Q: The target is an HPt domain-containing protein: MSNLEHVRVLSQDEPVRLDPDRLQELYKQLGEAGAEDVVCRAMEELAVRLSHTERLFRQHKLVEMRKAARSLTGIADQIGMNDLSRVAGDVTRCIDARDAVALAATLSRLLRIGERSLTAIWDMQDVPV

The starting minibinder is: SIKEAIEILEEIADKMEEMLEEFRKKGFKKKDKELFFLFYDMVRLYEELKELIEELEEAEEEQ

Predicted complex (target, then binder):
């Protein structure tokens, strides 16, 4: 049983992990209203930049796509979206390696993890302060 | 003409941008989860429209 847990095939149901300590730190430092404003604004920026990254891929604008992906890592880290940050980093590595097949697959993963992360952090916005 | 199509699509894009800014200005709270994901869908549509406009602009420039 335990060895089968190590056989991992990349799938559409890849779980996401949020950093609850980072979110709680935001609430303690800024208060409820301040932290909600930071999180809401970061979520809006993530939505815009995820969509923009997808367009840049379709337009084959890889230099700009790399920049958008790096921006995603910074925003994701700010609010504890560790899996999203990791996959955005993978996008930059696929671009640097000039691996078009991996890039397309990794973009698909980025979009799925992005939506799941936005959903998960939305469900955590009511963490008591 | 391609030029006329570009002008119409740019007007639509401007209206979409205004709508997206109103969503962001209002902000999102816990009860607004569905509204947030509607906003996300609209951002994706806006990006697709901008892509189309750029393709048409490139085609006109080659004439």
């Amino acid at each position: 049983m335990s060895n089968l847990e190590h056989v991992r095939v990349l799938s559409q149901d890849e779980p996401v992990r949020l950093d609850p300590d980072r979110l709680q730190e935001l609430y303690k430092q800024l208060g409820e209203a301040g932290a909600e404003d930071v999180v809401c604004r970061a979520m809006e920026e993530l939505a815009v930049r995820l969509s923009h990254t997808e367009r840049l891929f379709r337009q084959h604008k890889l230099v700009e796509m790399r920049k958008a992906a790096r921006s995603l890592t910074g925003i994701a880290d700010q609010i504890g979206m560790n899996d999203l940050s990791r996959v955005a980093g993978d996008v930059t590595r696929c671009i640097d390696a000039r691996d078009a097949v991996a890039l397309a697959a990794t973009l698909s993963r980025l979009l799925r993890i992005g939506e799941r992360s936005l959903t998960a952090i939305w469900d955590m916005q009511d963490v008591p302060v | 003409s391609i030029k006329e199509a570009i002008e119409i699509l740019e007007e639509i894009a401007d209206k979409m941008e205004e709508m997206l800014e109103e969503f962001r200005k209002k902000g999102f709270k816990k009860k607004d989860k569905e509204l947030f994901f509607l906003f996300y869908d609209m951002v994706r549509l806006y990006e697709e429209l901008k892509e189309l406009i750029e393709e048409l602009e490139e085609a006109e420039e080659e004439q």

A: Every structure and binding effect discussed here is computed, not measured.

Q: Is predicted binding preserved, improved, or reduced with valine in place of the binder's Tyr40 and alanine in place of Val43?

A: Greatly reduced. In the parent, the best design so far, these second-helix residues rest on the target: Tyr40 on Ala47, Glu115 and Leu118, and Val43 on Val48. With both shortened, the binder has no reliable placement, perhaps because too little surface is buried. The parent stays.

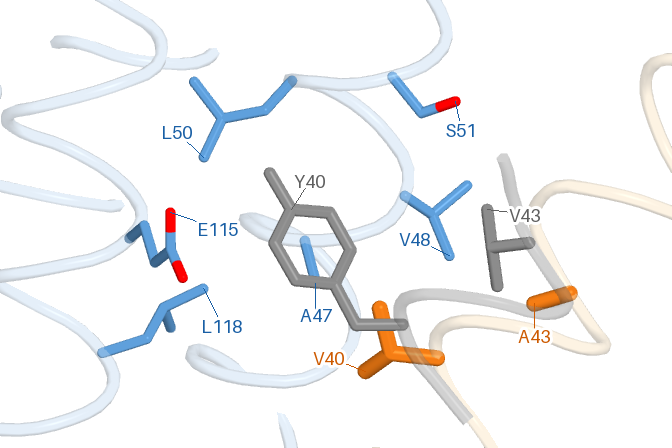
Valine and alanine in place of Tyr40 and Val43, old side chains gray and new orange, with target Ala47, Val48, Leu50, Ser51, Glu115 and Leu118 blue. In every panel, a dashed line is a polar contact in that particular model; the text follows the consensus of the predictions, so the two can differ.

Q: Should I expect threonine in place of Asp32 and arginine in place of Glu48 to leave binding intact, or change it?

A: Change it for the better, in the prediction, making this the parent. Before and after, position 32 only grazes target Trp122, and 48 target Arg58. Elsewhere, binder Leu20 and Phe23 settle on target Glu44, with Phe23 also reaching target Cys40. Shedding negative charge may suit the site's many acidic residues.

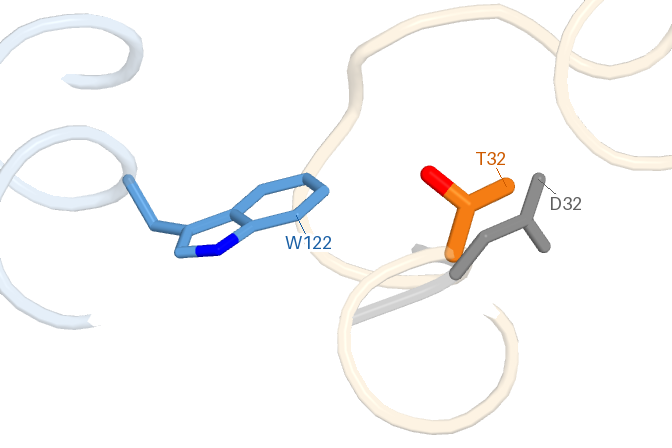
Threonine in place of Asp32, with target Trp122.

Q: What's the predicted outcome of leucine in place of both Phe28 and Glu51?

A: A reduction, so neither is kept. The binder's loop residue Phe28 nestles among target Val39, Met43, Ile121, Trp122 and Gln125, whereas leucine merely brushes target Asp37. Leu51 still touches target Arg58 but cannot form glutamate's salt bridge. Either loss could matter.

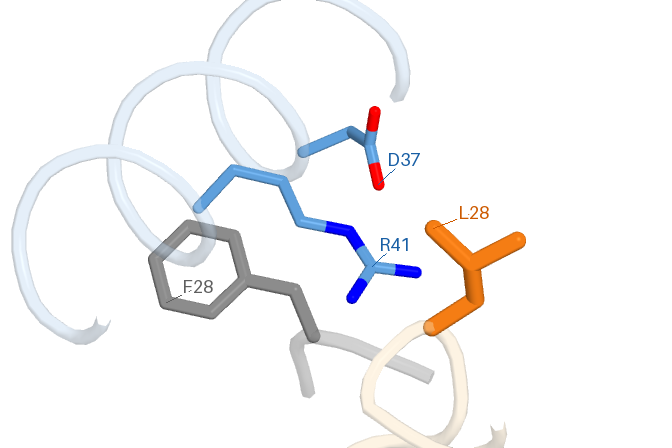
Leucine in place of Phe28, with target Asp37 and Arg41, the parent overlaid on the new pose.

Q: Could arginine in place of Phe23 and leucine in place of Phe37 give the binder a tighter hold?

A: No, a far looser predicted hold, and the parent stays. Phe23, on the first helix, covers target Cys40, Glu44 and Trp122, while arginine hardly reaches Glu44. Leu37 loses phenylalanine's contact with target Leu118 and Thr119. Lost aromatic packing is a plausible cause.

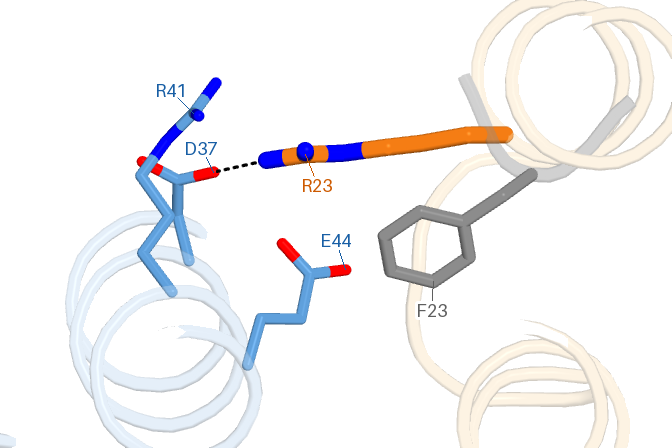
Arginine in place of Phe23, with target Asp37, Arg41 and Glu44, the parent overlaid on the new pose.

Q: Is modelled binding preserved, improved, or reduced with glutamate in place of Phe37 and tyrosine in place of Phe39?

A: Roughly preserved, so the parent stands. Glu37 lets go of target Leu118 and Thr119, while Tyr39 leans on target Glu44, which Phe39 only skims. Either Phe37 is dispensable or the tyrosine compensates.

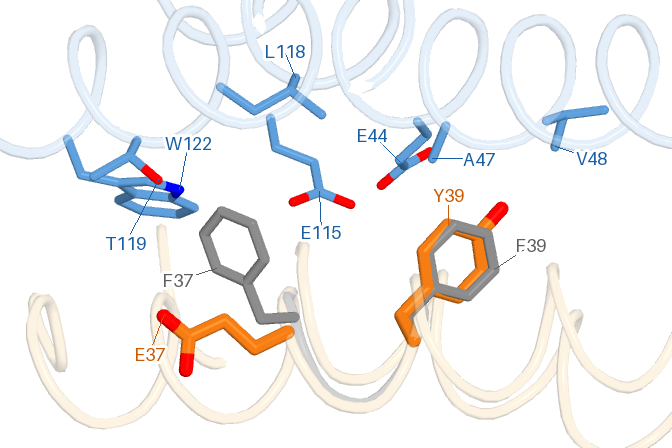
Glutamate and tyrosine in place of Phe37 and Phe39, with target Glu44, Leu118 and Thr119.

Q: Should I expect glutamate in place of Arg24 and aspartate in place of Phe36 to change binding?

A: Yes, much for the worse in the prediction, so both are dropped. Arg24 forms a salt bridge with target Glu44, and Phe36 lies against target Met43, Ala47, Leu118 and Trp122. The variant finds no convincing pose, possibly because one acid repels Glu44 and the other puts charge on a hydrophobic patch.

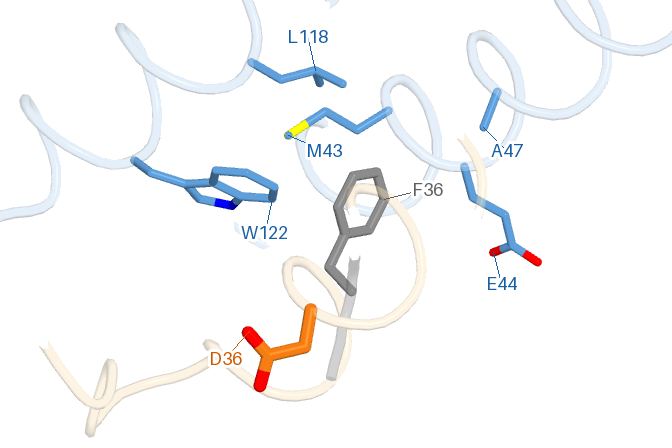
Aspartate in place of Phe36, with target Met43, Glu44, Ala47, Leu118 and Trp122.

Q: What's the computed outcome of arginine in place of Lys33 and alanine in place of Val43?

A: An improvement, and both carry forward. Arg33 keeps lysine's contact with target Trp122 and adds a salt bridge to target Asp123. Ala43 leaves target Val48, which binder Phe39 now covers, and just grazes target Ser51. Alanine's acceptability here suggests that losing Tyr40 is the first step's main problem.

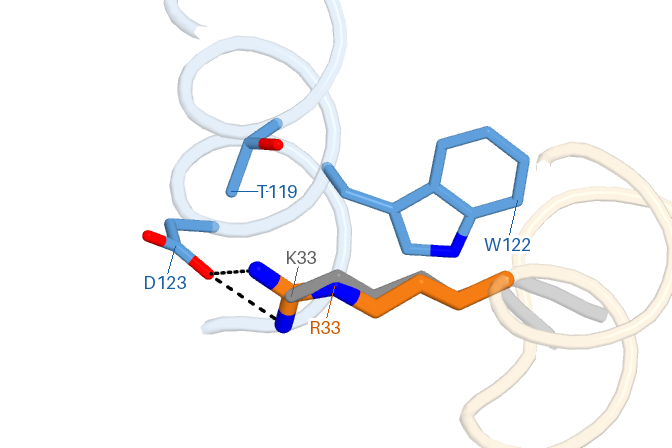
Arginine in place of Lys33, with target Thr119, Trp122 and Asp123.

Q: Could arginine in place of Phe37 and glutamate in place of Arg48 tighten the hold?

A: No, the predicted hold is far looser, with no dependable pose, and the parent remains. Phe37 rests on target Leu118 and Thr119, while Arg48 scarcely meets target Arg58. Since an earlier step tolerates losing Phe37, arginine itself or the restored acid at 48 may be responsible.

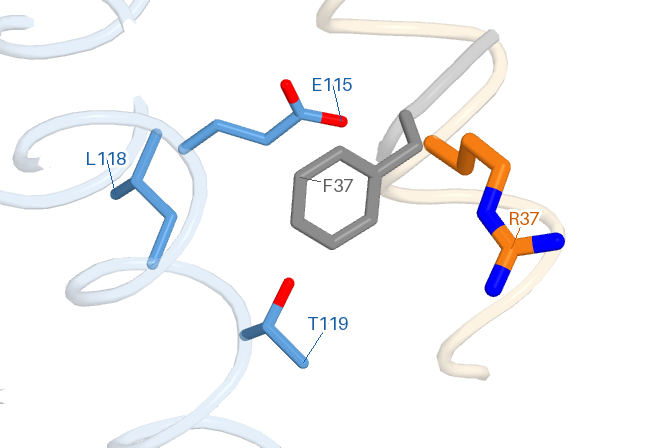
Arginine in place of Phe37, with target Glu115, Leu118 and Thr119.

Q: Is predicted binding preserved, improved, or reduced with aspartate in place of Thr32 and leucine in place of Lys50?

A: Sharply reduced, so neither stays. Local contacts don't explain it: position 32 still brushes target Trp122, and 50 still lies against target Arg55. Farther away, binder Leu20 and Phe23 come off target Glu44, suggesting a shifted fit.

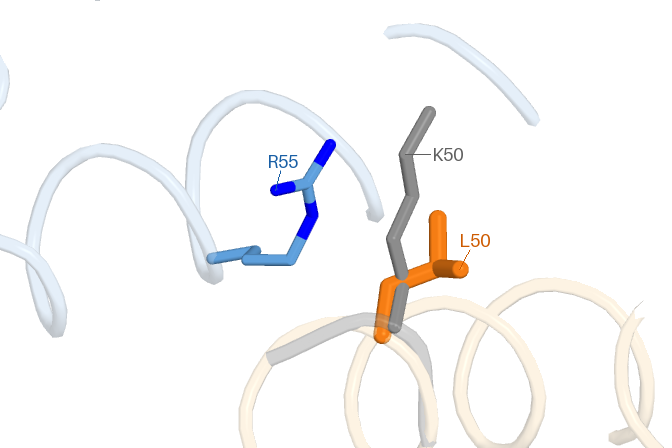
Leucine in place of Lys50, with target Arg55.

Q: Should I expect lysine in place of Leu20 to leave binding intact, or change it?

A: Expect a change for the better, and this becomes the parent. Both side chains reach from the first helix to target Glu44, but a positive one probably suits that acid better, although no salt bridge is modelled. Binder Phe39 also gains contact with target Glu44, and binder Glu47 a hydrogen bond to target His52.

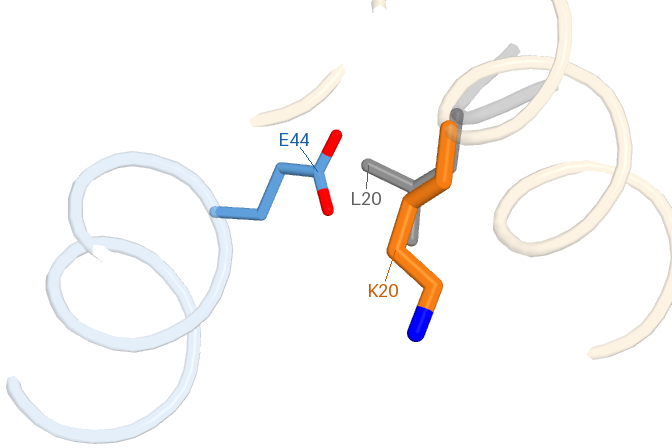
Lysine in place of Leu20, with target Glu44.

Q: What's the predicted outcome of tryptophan in place of Met16 and glutamate in place of Lys50?

A: A reduction, leaving the parent unchanged. Trp16 loses methionine's faint touch on target Val48, while Glu50, like lysine, lies against target Arg55. Binder Lys20 leaves target Glu44, and binder Phe23 leaves target Cys40 and Trp122, so the first helix may be unsettled.

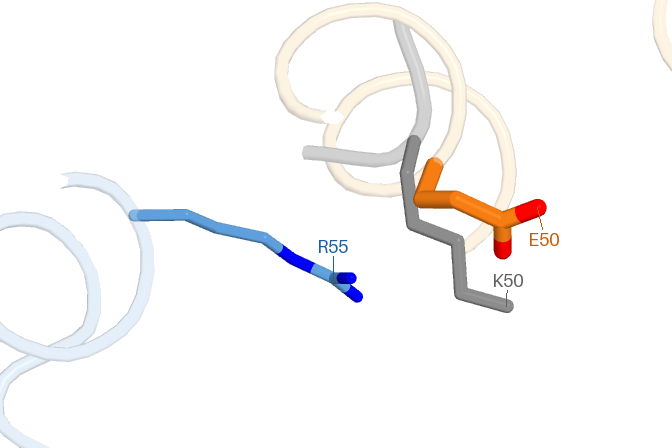
Glutamate in place of Lys50, with target Arg55.

Q: Could glutamine in place of Phe28 give a tighter hold?

A: No, a much looser modelled hold, so Phe28 stays. Its ring sits among target Glu36, Val39, Cys40, Met43, Trp122 and Gln125, whereas glutamine makes no lasting contact, and binder Phe23 loses its packing too. As leucine also fails to occupy this pocket, it seems to need aromatic bulk.

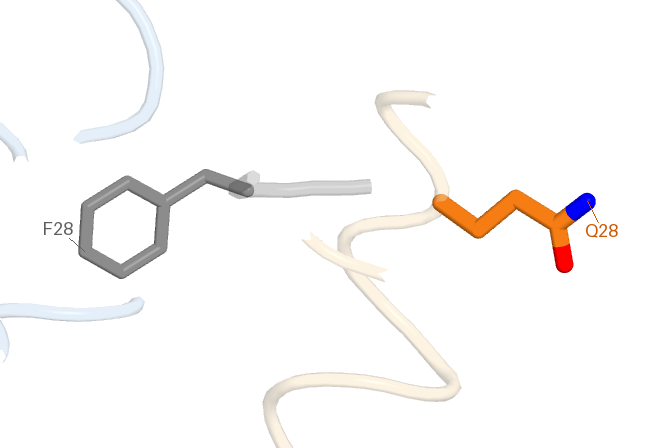
Glutamine in place of Phe28, the parent overlaid on the new pose, with no target residue near enough to draw.

Q: Is computed binding preserved, improved, or reduced with lysine in place of Arg33?

A: Essentially preserved, and the parent keeps arginine. Lysine retains the contact with target Trp122 but loses the salt bridge to target Asp123. That bridge apparently adds little, hinting that Ala43 contributes more to their earlier joint gain.

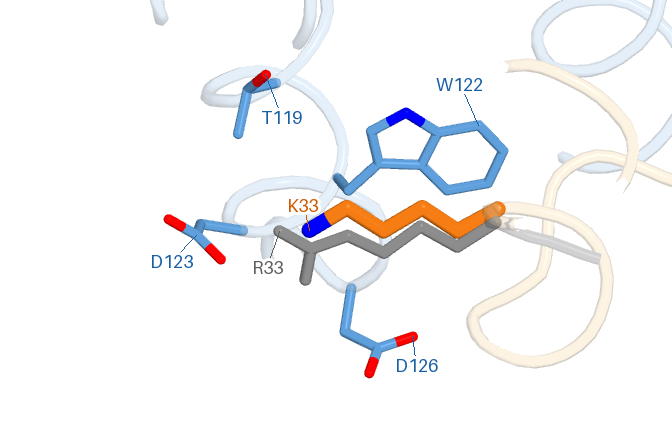
Lysine in place of Arg33, with target Thr119, Trp122, Asp123 and Asp126.

Q: Should I expect glutamine in place of Phe28 together with lysine in place of Arg33 to leave binding intact?

A: No, expect a change for the worse, so neither is adopted. Gln28 again vacates the pocket, while Lys33 stays on target Trp122 without bridging to Asp123. The single edits point to glutamine as the cause, though the contacts don't explain why the pair suffers less than glutamine alone.

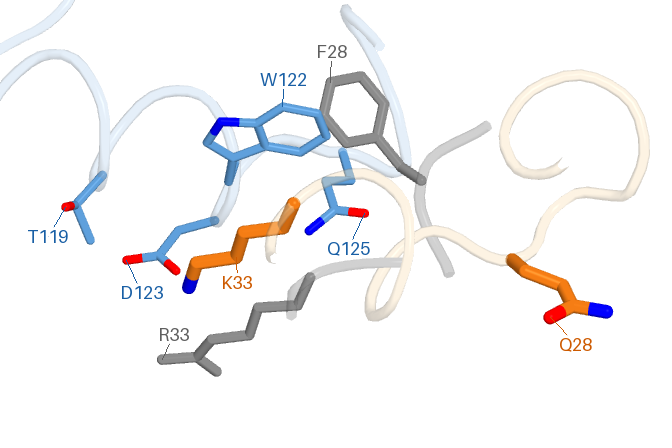
Glutamine and lysine in place of Phe28 and Arg33, with target Thr119, Trp122, Asp123 and Gln125, the parent overlaid on the new pose.

Q: What's the modelled outcome of histidine in place of Glu47 and glutamate in place of Lys50?

A: A large reduction, and the parent stands. Glu47 hydrogen-bonds to target His52 and forms a salt bridge with target Arg55. Histidine trades both for a hydrogen bond to target Ser51. Glu50 now bridges to Arg55, apparently without compensating, and binder Arg24 loses its packing against target Arg41 and Glu44.

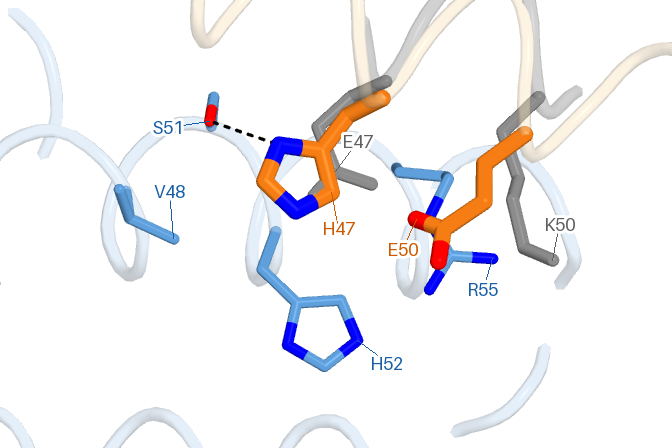
Histidine and glutamate in place of Glu47 and Lys50, with target Val48, Ser51, His52 and Arg55.

Q: Could asparagine in place of Lys20 and phenylalanine in place of Lys29 tighten the hold?

A: No, the predicted hold is far looser, and both are discarded. Shorter, neutral Asn20 loses lysine's contact with target Glu44. In the loop, Lys29 skims target Trp122, and phenylalanine adds only a glancing touch on target Cys40. Binder Phe23 also loses its packing, which may compound the damage.

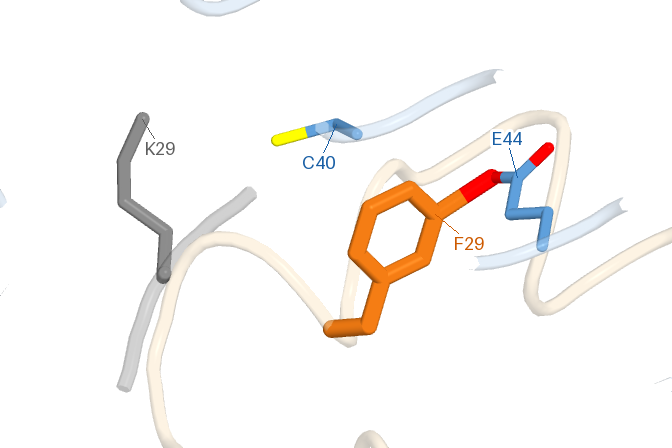
Phenylalanine in place of Lys29, with target Cys40 and Glu44, the parent overlaid on the new pose.

Q: Which design is best overall?

A: The one carrying Lys20, Thr32, Arg33, Ala43 and Arg48, with a confidently modelled interface and far better predicted binding than the start: SIKEAIEILEEIADKMEEMKEEFRKKGFKKKTRELFFLFYDMARLYERLKELIEELEEAEEEQ

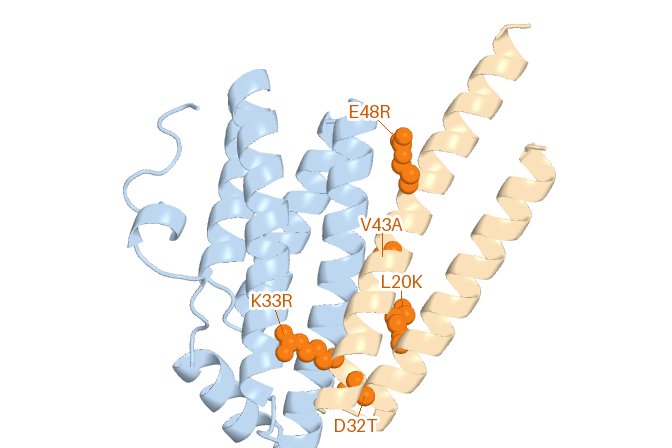
The final complex, target pale blue and binder pale orange, with side chains that differ from the start as orange spheres.

Q: What does this target want from a binder?

A: The predictions favor aromatic packing around target Cys40, Met43, Leu118 and Trp122. The clearest case is binder Phe28, while the evidence for Phe23, Phe36 and Tyr40 comes from paired edits. They also favor matching charges on either side: binder Lys20 and Arg24 beside target Glu44, and binder Glu47, Glu51 and Glu54 facing target Arg55, Arg58 and Lys61, though Glu54 is never varied. On the binder, a small side chain suffices at 43, and lysine or arginine serves at 33.

They argue against replacing binder Phe28 with a polar or smaller residue. Less certainly, since these edits come in pairs, they disfavor shrinking Tyr40, removing the acids at 47 and 51, and placing acids at 24, 32, 36 or 48.